The target was an anti-sigma factor antagonist.

Target sequence: MHVAQHGQVCLITVRGEMDYDDAEAFQAAWDAADRAALPTTAVDLTQVTFGDSMLLGALLNARRRHEADGRDLILVGPLQPAVTRLLAVTGMHDYFTIADTGPAPIS

Starting antibody Fv, numbered sequentially along each chain: VH: QITLKESGPTLVKPTQTLTLTCTFSGFSLSTEAVWISWIRQPPGKALEWLASILEDVIKSNNPSLKSRLTVTKDTSKNQVVLTMTNMDPVDTATYYCARNGPGFRNPLLIDVWGQGTLVTVSS VL: DIQMTQSPSSLSTSVGDRVTITCRASQGISNNLAWYQQKPGKAPKLLIYAASSLQSGVASRFSGSGSGTDFTFTISSLQPEDVATYFCQQYNRLPLTFGQGTKLEIK

Folding the sequences together gives this model.
């Protein structure tokens, strides 16, 4: 899990399978975003291949933190099918701002 | 007072590359995290979203046009640039740039539009 | 992509009449729905955001309602200056998508 600043955006990049073992890493990332105090945090989920209720809880926690501080939170997609399904079956897909970057910008 | 102004050629030939520049006044790209969008409207037709950029690493192109579109941000000039390759007469439209307003709960709400520039593609 | 279906495509009515335009999203967008007015040769003007919030400087005869997938735009008493094309736009996620528009005319 990587945290970097790009202009006025705090970019958090997440990769691989996310489960309960990753909860502390998410908390550390959210704490880093809070300390940076930038107006927007972007969570890049494009390389997340699996997530469970811990991933959803971490994202909802991030959403609560950003609402409290008046900062914006976006999720960077496209989301992989497992993550899309997680949001869809829980009814949470429309609670997040999702920005699909597509595959072209990778180069 | 926030303003956006589109500039670039008003007439291009088929197969040429269109480059449009959106220049901002009343706010600074170097100090604000705002989405900038490009949207076009063919004469008498619906609006079509082309691309949006928050940062050079966080941007999105319309999937039906994505290989033709490049959007970049030049904070030193307070500009966003759209490049569209292989222009065709069906791409004749008014092209708008637009800003998403700060202070709204969802940062993708567009609050300010440019006046638009008509680009005609013909031989 | 979220498809926005707007109805009717055109409407001709009298000054003083109540006008109702509907918009349906193919997926849930919560309240992330805007209504725009566009007069010929002009950029769109934002009237309603967050489905029901009136933009500053917009006349109170304009209103919006709805959440989730079904949205309604209303002009309580049509005025001559309201002749325009009206359309909805979702801003819940990229790609941004627009309704095809409703051309409003006065008899």
């Amino acid at each position: 899990m990587h945290v970097a600043q790009h202009g006025q955006v705090c970019l958090i990049t997440v990769r691989g399978e996310m489960d309960y073992d990753d909860a502390e890493a998410f908390q550390a990332a959210w704490d880093a975003a809070d300390r940076a105090a930038l107006p927007t945090t972007a969570v890049d989920l494009t390389q997340v291949t699996f997530g469970d209720s811990m991933l959803l809880g971490a994202l909802l926690n991030a959403r609560r933190r950003h609402e409290a501080d008046g900062r914006d939170l976006i999720l960077v997609g496209p989301l992989q099918p497992a993550v899309t399904r997680l949001l869809a079956v829980t009814g949470m897909h429309d609670y997040f701002t999702i920005a699909d970057t597509g595959p072209a910008p990778i180069s | 007072q926030i303003t956006l102004k589109e500039s670039g050629p008003t007439l291009v030939k088929p197969t040429q590359t269109l480059t449009l520049t959106c220049t901002f006044s009343g706010f600074s790209l170097s100090t604000e995290a705002v989405w900038i969008s490009w949207i076009r409207q063919p004469p008498g037709k619906a609006l079509e979203w082309l691309a949006s950029i928050l940062e050079d690493v966080i941007k999105s192109n319309n999937p039906s046009l994505k290989s033709r579109l490049t959007v970049t941000k030049d904070t030193s000039k307070n500009q966003v640039v759209l490049t569209m390759t292989n222009m065709d007469p069906v791409d004749t439209a008014t092209y708008y740039c637009a800003r998403n307003g700060p202070g709204f709960r969802n940062p993708l709400l567009i609050d300010v539009w440019g006046q638009g520039t008509l680009v005609t593609v013909s031989s | 992509d979220i498809q926005m279906t707007q109805s009717p495509s055109s409407l001709s009515t009298s000054v003083g009449d109540r006008v109702t335009i509907t918009c349906r999203a193919s997926q849930g967008i919560s309240n992330n729905l805007a209504w725009y007015q566009q007069k010929p040769g002009k950029a769109p003007k934002l009237l309603i955001y967050a489905a029901s919030s009136l933009q500053s400087g917009v006349a109170s005869r304009f209103s919006g309602s709805g959440s989730g997938t079904d949205f309604t735009f209303t002009i309580s008493s049509l005025q001559p200056e309201d002749v325009a094309t009206y359309f909805c736009q979702q801003y819940n996620r990229l790609p941004l998508t627009f309704g095809q528009g409703t051309k409003l005319e006065i008899k």

All structures and binding outcomes described here came from prediction, and none was measured.

## Mutant 1: VL 94

The first mutant had threonine in place of VL Leu94, a CDR-L3 residue that lay against target Ala99 and shared a backbone hydrogen bond with target Ile98. The mutation was predicted to be highly advantageous, and this mutant became the running best.

Threonine kept those contacts and added a hydrogen bond to the target's Asp100 backbone. Elsewhere, VH Asn106 bonded to target Thr97, VH Leu108 met target Ile74, and VL Asn92 bonded to the target's Asp94 backbone. Threonine probably suited this strand edge because its small, branched side chain could pack while offering a hydroxyl to exposed backbone.

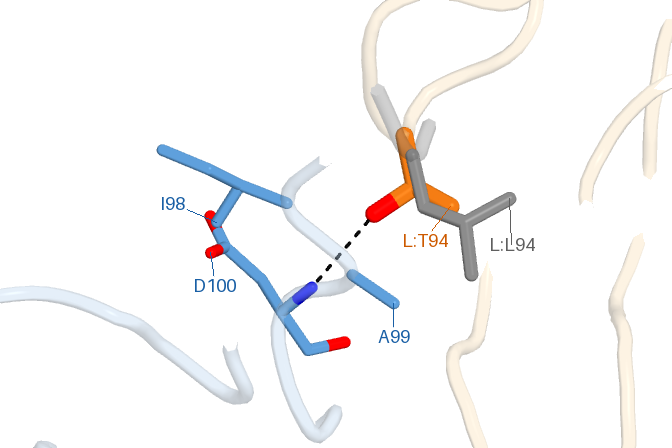
Threonine (orange) in place of VL Leu94 (gray), with target Ile98, Ala99 and Asp100 (blue). These views use one predicted model apiece and draw its polar contacts as dashes; the description keeps to bonds found in a majority of the models.

## Mutant 2: VH 32 and 60

Glutamine went in place of VH Glu32, which grazed target Gln8, and arginine in place of VH Ser60, which hydrogen-bonded to the target's Asp100 backbone. The pair was expected to hurt badly. No reliable complex emerged. Arginine may have been too long for the serine's site, although neither mutation was isolated.

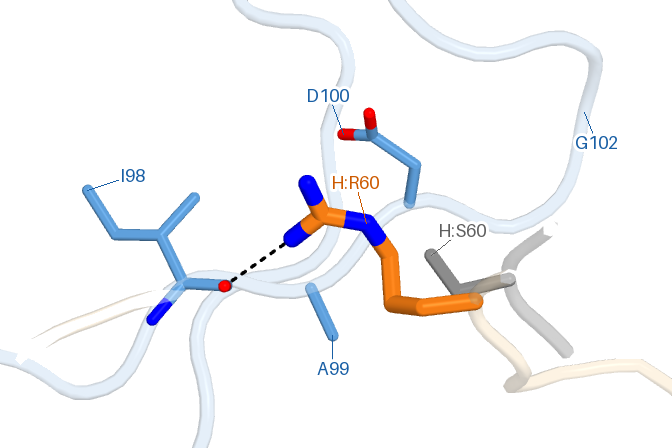
Arginine in place of VH Ser60, with target Ile98, Ala99, Asp100 and Gly102.

## Mutant 3: VH 31

This mutant carried valine in place of VH Thr31, a CDR-H1 residue in marginal contact with target Gln8. It was predicted to be damaging. Valine's contact was equally faint, and VL Ser30 gained packing against target Asp94, so the contacts did not explain the decline.

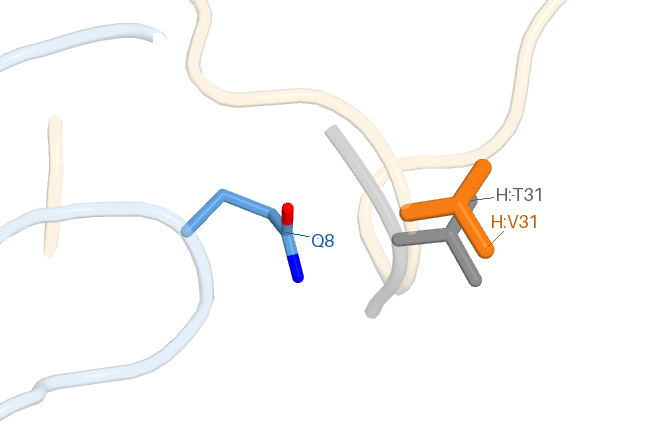
Valine in place of VH Thr31, with target Gln8.

## Mutant 4: VH 35 and 107, VL 92

Phenylalanine went in place of VH Trp35, glutamine in place of VH Pro107, and glutamine in place of VL Asn92. On the target, the tryptophan had covered Ile74 and Ala99, and the proline Asp72 and Ile74. The asparagine had touched target Asp94 and bonded to its backbone and that of Ile98. Together the mutations were expected to help, and all were carried forward.

The new VH residues kept the old packing partners. VL Gln92 still touched target Asp94 and bonded to Ile98, but exchanged the Asp94 bond for bonds to the His93 and Phe96 backbones, plausibly through its longer reach. VL Arg93 traded its bond to target His93 for a salt bridge with Asp100, and VH Phe104 met target Glu67. The contacts gained earlier by VH Asn106 and Leu108 lapsed. No single mutation could be credited.

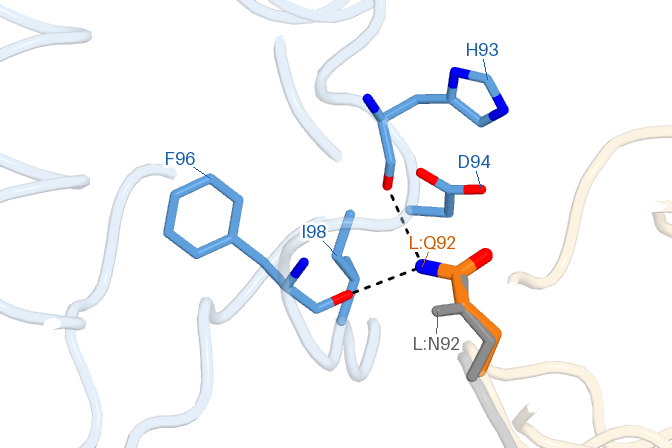
Glutamine in place of VL Asn92, with target His93, Asp94, Phe96 and Ile98.

## Mutant 5: VH 108, VL 28

Threonine in place of VH Leu108, which rested on target Thr97, came with proline in place of VL Gly28, which skimmed target His93 and Asp94. The combination was predicted to be severely damaging, and the Fv could not be placed with confidence. Lost hydrophobic packing or a constrained CDR-L1 backbone could have been responsible.

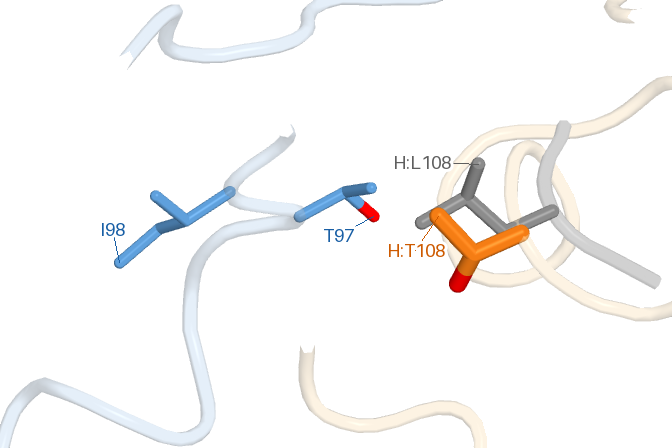
Threonine in place of VH Leu108, with target Thr97 and Ile98.

## Mutant 6: VL 94

Next came asparagine in place of VL Thr94, which engaged target Ile98, Ala99 and Asp100. This mutation was expected to hurt. Only the Asp100 backbone bond survived at that position, while VL Ser30 and Gln92 lost their bonds to target Asp94 and His93, respectively. Polarity alone was apparently insufficient, suggesting that threonine's shape also helped seat the loop.

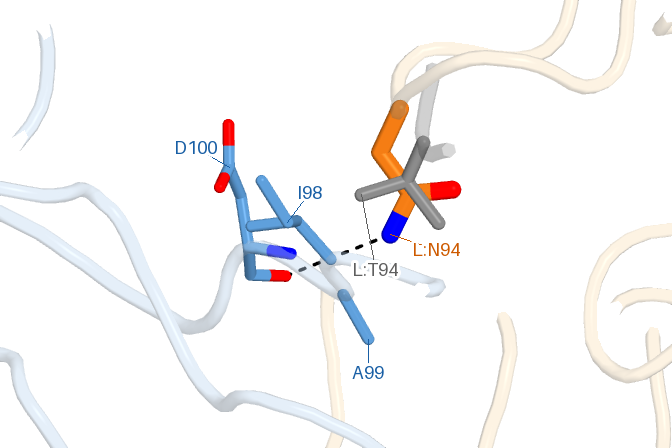
Asparagine in place of VL Thr94, with target Ile98, Ala99 and Asp100.

## Mutant 7: VH 33 and 55, VL 92

This mutant combined leucine in place of VH Ala33, tyrosine in place of VH Glu55, and histidine in place of VL Gln92. The alanine had touched target Gln8, the glutamate Val9, and the glutamine His93, Asp94, Phe96 and Ile98. The set was predicted to be very damaging. With no dependable binding mode to inspect, crowding in VH and lost hydrogen bonds in VL both remained possible causes.

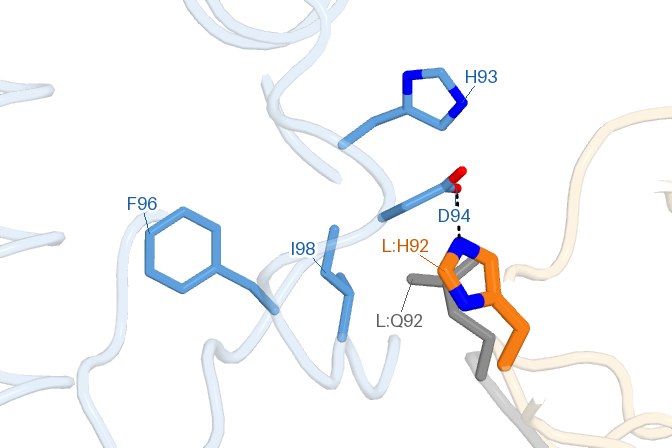
Histidine in place of VL Gln92, with target His93, Asp94, Phe96 and Ile98.

## Mutant 8: VH 59

Serine stood in place of VH Lys59, whose backbone bonded to target Thr101 and Gly102. Predicted to be tolerated but without clear benefit, it was not retained. The bonds persisted, probably because they needed no particular side chain.

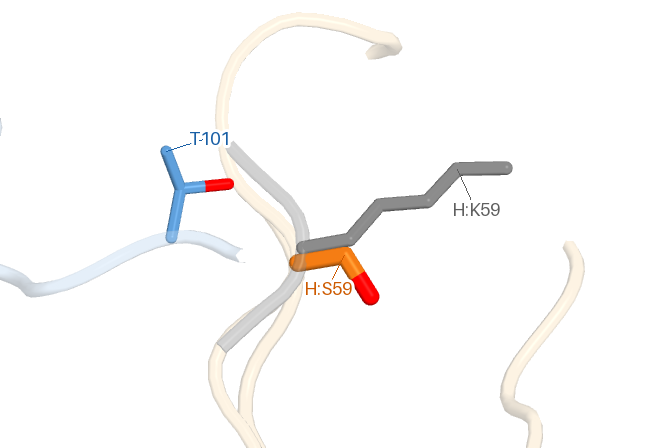
Serine in place of VH Lys59, with target Thr101.

## Mutant 9: VH 33, VL 92

Leucine in place of VH Ala33, beside target Gln8, was paired with threonine in place of VL Gln92, whose side chain bonded to the target's His93 and Phe96 backbones. The mutant was expected to hurt binding greatly.

Leucine additionally reached target Val9 and Pro39, but VH Phe35 left target Ala99. Threonine kept the contacts with target Asp94 and Ile98 but lost those with His93 and Phe96. It was probably too short, though leucine's bulk may also have contributed.

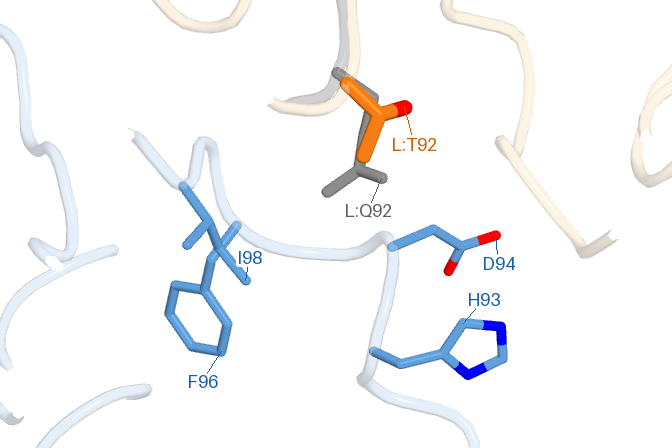
Threonine in place of VL Gln92, with target His93, Asp94, Phe96 and Ile98.

## Mutant 10: VL 29

Glutamate was put in place of VL Ile29, which scarcely reached target Asp94. The change was predicted to be damaging. The glutamate's backbone bonded to that aspartate, but VL Gln92 lost its bond to target His93. Replacing a hydrophobic residue may have unsettled CDR-L1, and the new negative charge was probably unwelcome near an aspartate.

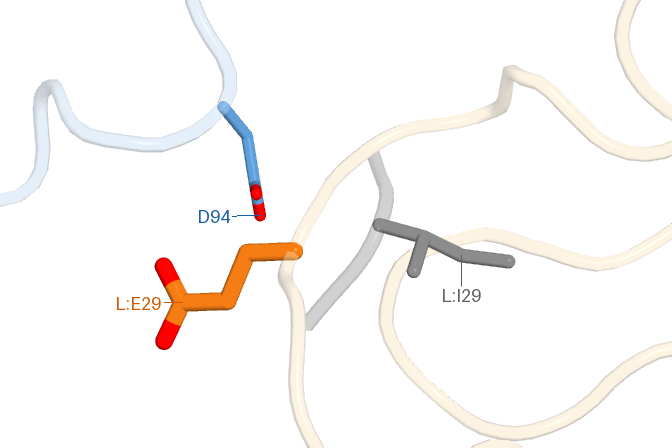
Glutamate in place of VL Ile29 near target Asp94, with the old binder laid onto the new pose.

## Mutant 11: VH 55, VL 94

Tyrosine in place of VH Glu55, which lay against target Val9, accompanied leucine in place of VL Thr94, which held target Ile98 through Asp100. These mutations were expected to hurt severely. Tyrosine spread across target Gly7, Gln8 and Val9, VH Phe35 lost target Ala99, and leucine lacked the bond to target Asp100. Reversing the first mutation probably explained some of the loss, leaving tyrosine's share unknown.

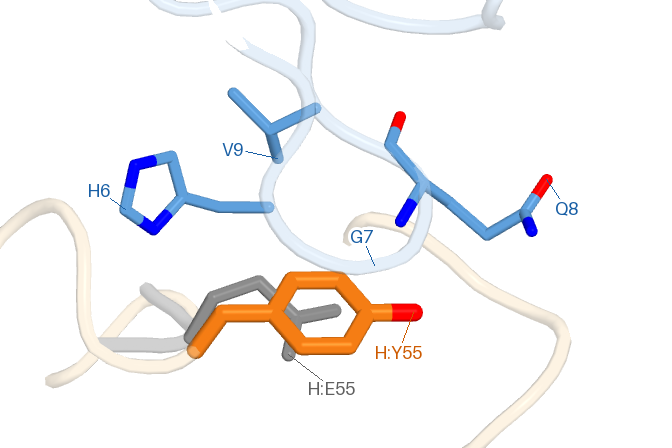
Tyrosine in place of VH Glu55, with target His6, Gly7, Gln8 and Val9.

## Mutant 12: VH 32

Here asparagine went in place of VH Glu32, on the fringe of target Gln8. It was predicted to be essentially neutral, and the running best stood. Asparagine's contact was just as slight, consistent with a peripheral position.

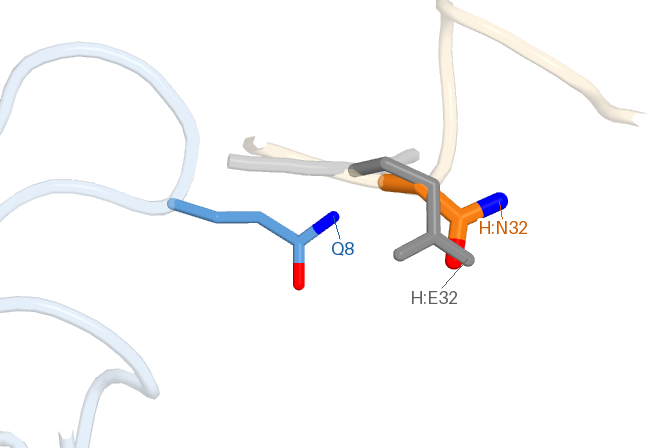
Asparagine in place of VH Glu32, with target Gln8.

## Mutant 13: VH 55, 104 and 105

VH received aspartate in place of Glu55, tyrosine in place of Phe104, and lysine in place of Arg105. The glutamate had touched target Val9 and the phenylalanine target His66 and Glu67, while the arginine sat near the similarly charged target Arg63. The trio was predicted to be highly damaging.

Aspartate only brushed target His6. Tyrosine and lysine lost the old helix contacts and bonded through their backbones to target Asp72. Although chemically conservative, the mutations together seemed to have shifted CDR-H3 off the helix.

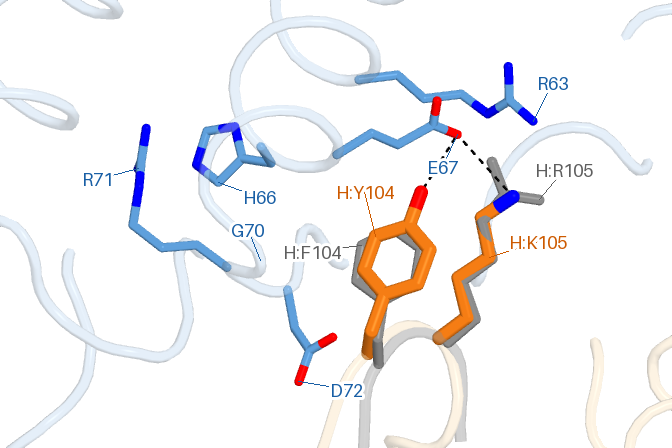
Tyrosine and lysine in place of VH Phe104 and Arg105, with target Arg63, His66, Glu67 and Asp72.

## Mutant 14: VH 56 and 60

Alanine went in place of VH Asp56, which touched and hydrogen-bonded to target His6, and arginine in place of VH Ser60, which bonded to the target's Asp100 backbone. This pairing was expected to hurt greatly and gave no convincing complex. Its overlap with mutant 2 cast suspicion on arginine, but alanine also removed a hydrogen-bonding group.

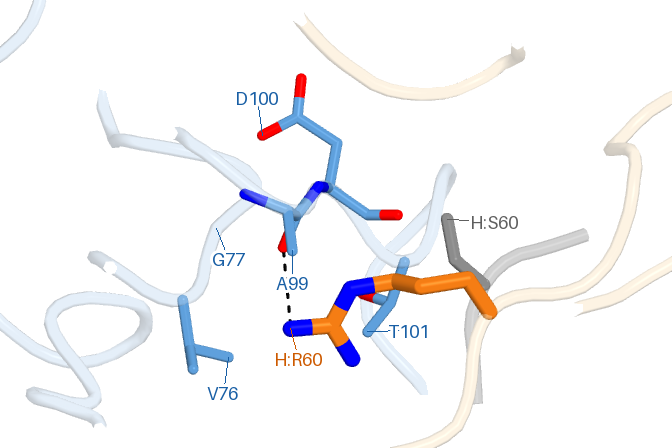
Arginine in place of VH Ser60, with target Val76, Ala99, Asp100 and Thr101.

## Mutant 15: VH 56, VL 92

Serine in place of VH Asp56, the partner of target His6, was combined with histidine in place of VL Gln92, which contacted target His93, Asp94, Phe96 and Ile98. The predicted effect was strongly damaging.

Serine still bonded to target His6, though without the packing, and histidine kept only its contact with target Asp94. VL Ser30, Arg93 and Thr94 lost their polar links to target Asp94, Asp100 and Ile98, respectively. Losses clustered in VL suggested, without proving, that a rigid ring could not stand in for glutamine's flexible amide side chain.

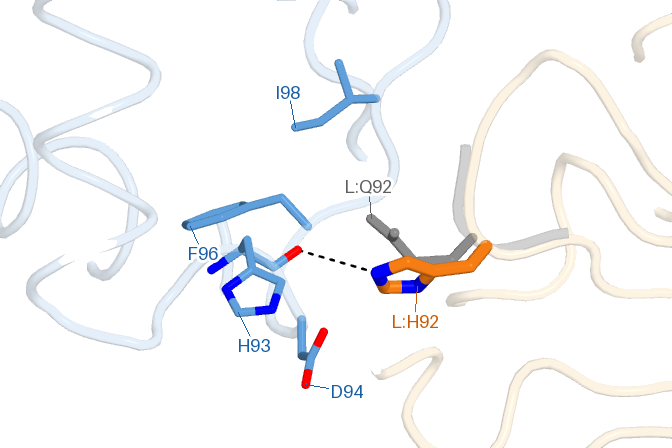
Histidine in place of VL Gln92, with target His93, Asp94, Phe96 and Ile98.

## Mutant 16: VH 33 and 60

This mutant had valine in place of VH Ala33, against target Gln8, and phenylalanine in place of VH Ser60, bonded to the target's Asp100 backbone. The mutations were expected to hurt badly, and the binding orientation was left uncertain. Either larger side chain might have crowded the interface, and phenylalanine also lacked serine's hydroxyl.

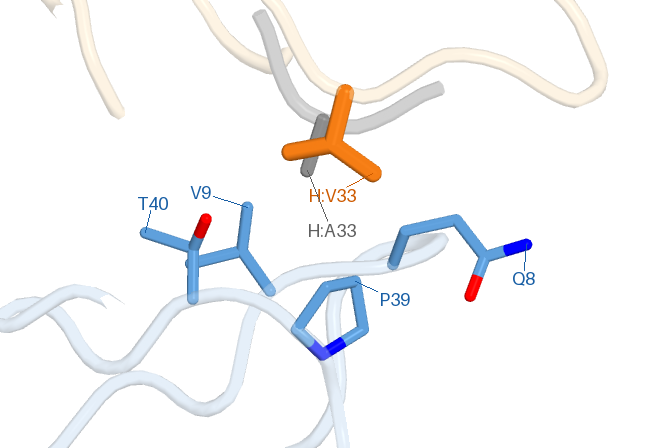
Valine in place of VH Ala33, with target Gln8, Val9, Pro39 and Thr40.

## Mutant 17: VH 55, VL 91

Glycine went in place of VH Glu55, which rested on target Val9, and histidine in place of VL Tyr91, which had no persistent target contact. The pair was predicted to be advantageous and entered the running best.

Neither new residue consistently touched the target, so direct contacts did not explain the gain. Glycine may have relaxed CDR-H2 or removed a charge from a hydrophobic surface, or histidine may have adjusted packing within the Fv.

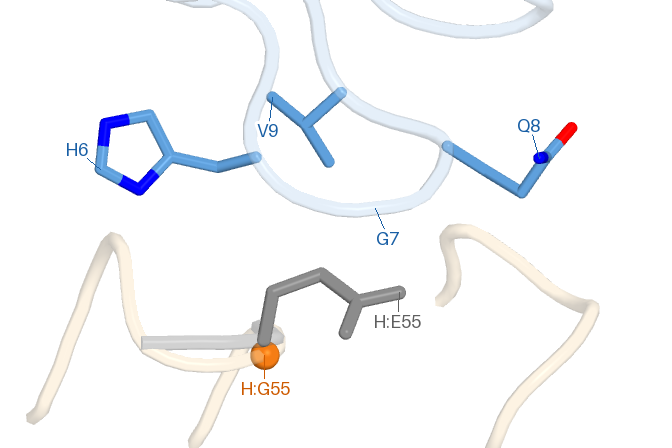
Glycine in place of VH Glu55, with target His6, Gly7, Gln8 and Val9.

## Mutant 18: VH 107, VL 93 and 94

Valine went in place of VH Gln107, leucine in place of VL Arg93, and arginine in place of VL Thr94. In the running best, the glutamine touched target Asp72 and Ile74 and bonded to Thr97 and the Leu73 backbone. VL Arg93 lay on target Ile98 and formed a salt bridge with Asp100, while the threonine held target Ile98 through Asp100. The set was predicted to be severely damaging. No trustworthy complex resulted, plausibly because polar anchors were removed from both CDR3 loops at once.

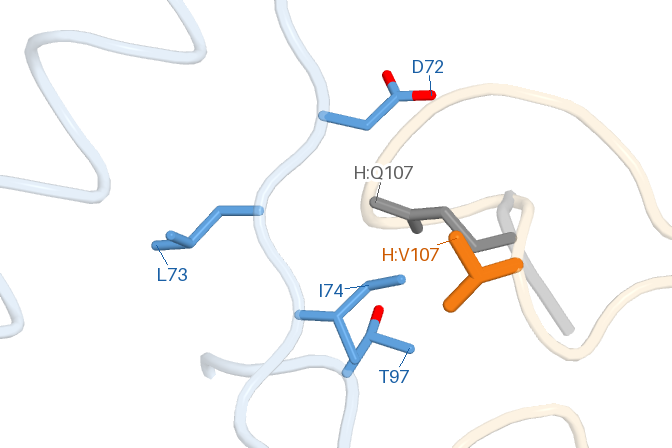
Valine in place of VH Gln107, laid onto the earlier design's pose, with target Asp72, Leu73, Ile74 and Thr97.

## The resulting design

Mutant 17 was the overall best, with a confidently modelled interface and a large predicted improvement over the start. It carried VH Phe35, Gly55 and Gln107, and VL His91, Gln92 and Thr94.

Final sequence: VH: QITLKESGPTLVKPTQTLTLTCTFSGFSLSTEAVFISWIRQPPGKALEWLASILGDVIKSNNPSLKSRLTVTKDTSKNQVVLTMTNMDPVDTATYYCARNGPGFRNQLLIDVWGQGTLVTVSS VL: DIQMTQSPSSLSTSVGDRVTITCRASQGISNNLAWYQQKPGKAPKLLIYAASSLQSGVASRFSGSGSGTDFTFTISSLQPEDVATYFCQQHQRTPLTFGQGTKLEIK

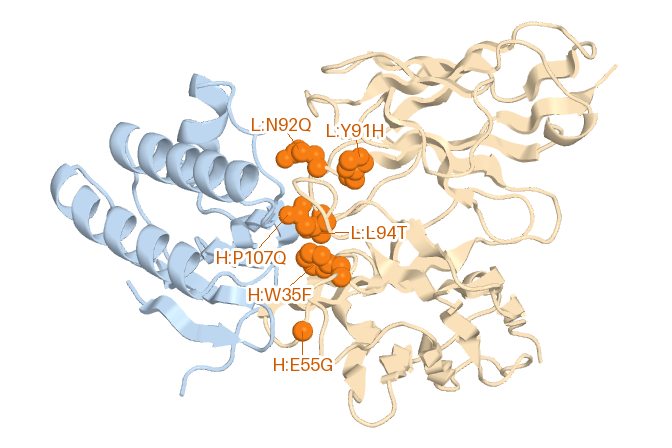
The final complex, with the target pale blue, the binder pale orange and side chains differing from the start as orange spheres.

The predictions favored a binder that satisfied the target's exposed backbone from His93 to Gly102. The clearest preference was for small, branched, polar threonine at VL 94, over leucine or asparagine. The long amide of VL Gln92, the positive charge of VL Arg93 and the small hydroxyl side chain of VH Ser60 also served this stretch, although their support came from combined mutations.

Around it, the favored design set hydrophobic VH Phe35 and Ile58 over the target's Ile74, Val76 and Ala99 patch, VH Leu54 and Val57 on target Val9, and VH Leu108 on target Thr97. VH Phe104 met the target helix, while VH Asp56 and Gln107 supplied hydrogen bonds. Glycine at VH 55 and histidine at VL 91 were supported only as a pair.

The predictions argued against valine at VH 31, glutamate at VL 29, and combinations that enlarged VH 33 or 60 or replaced VL Gln92. Substitution was tolerated at peripheral VH 32 and at VH 59, which engaged the target through its backbone.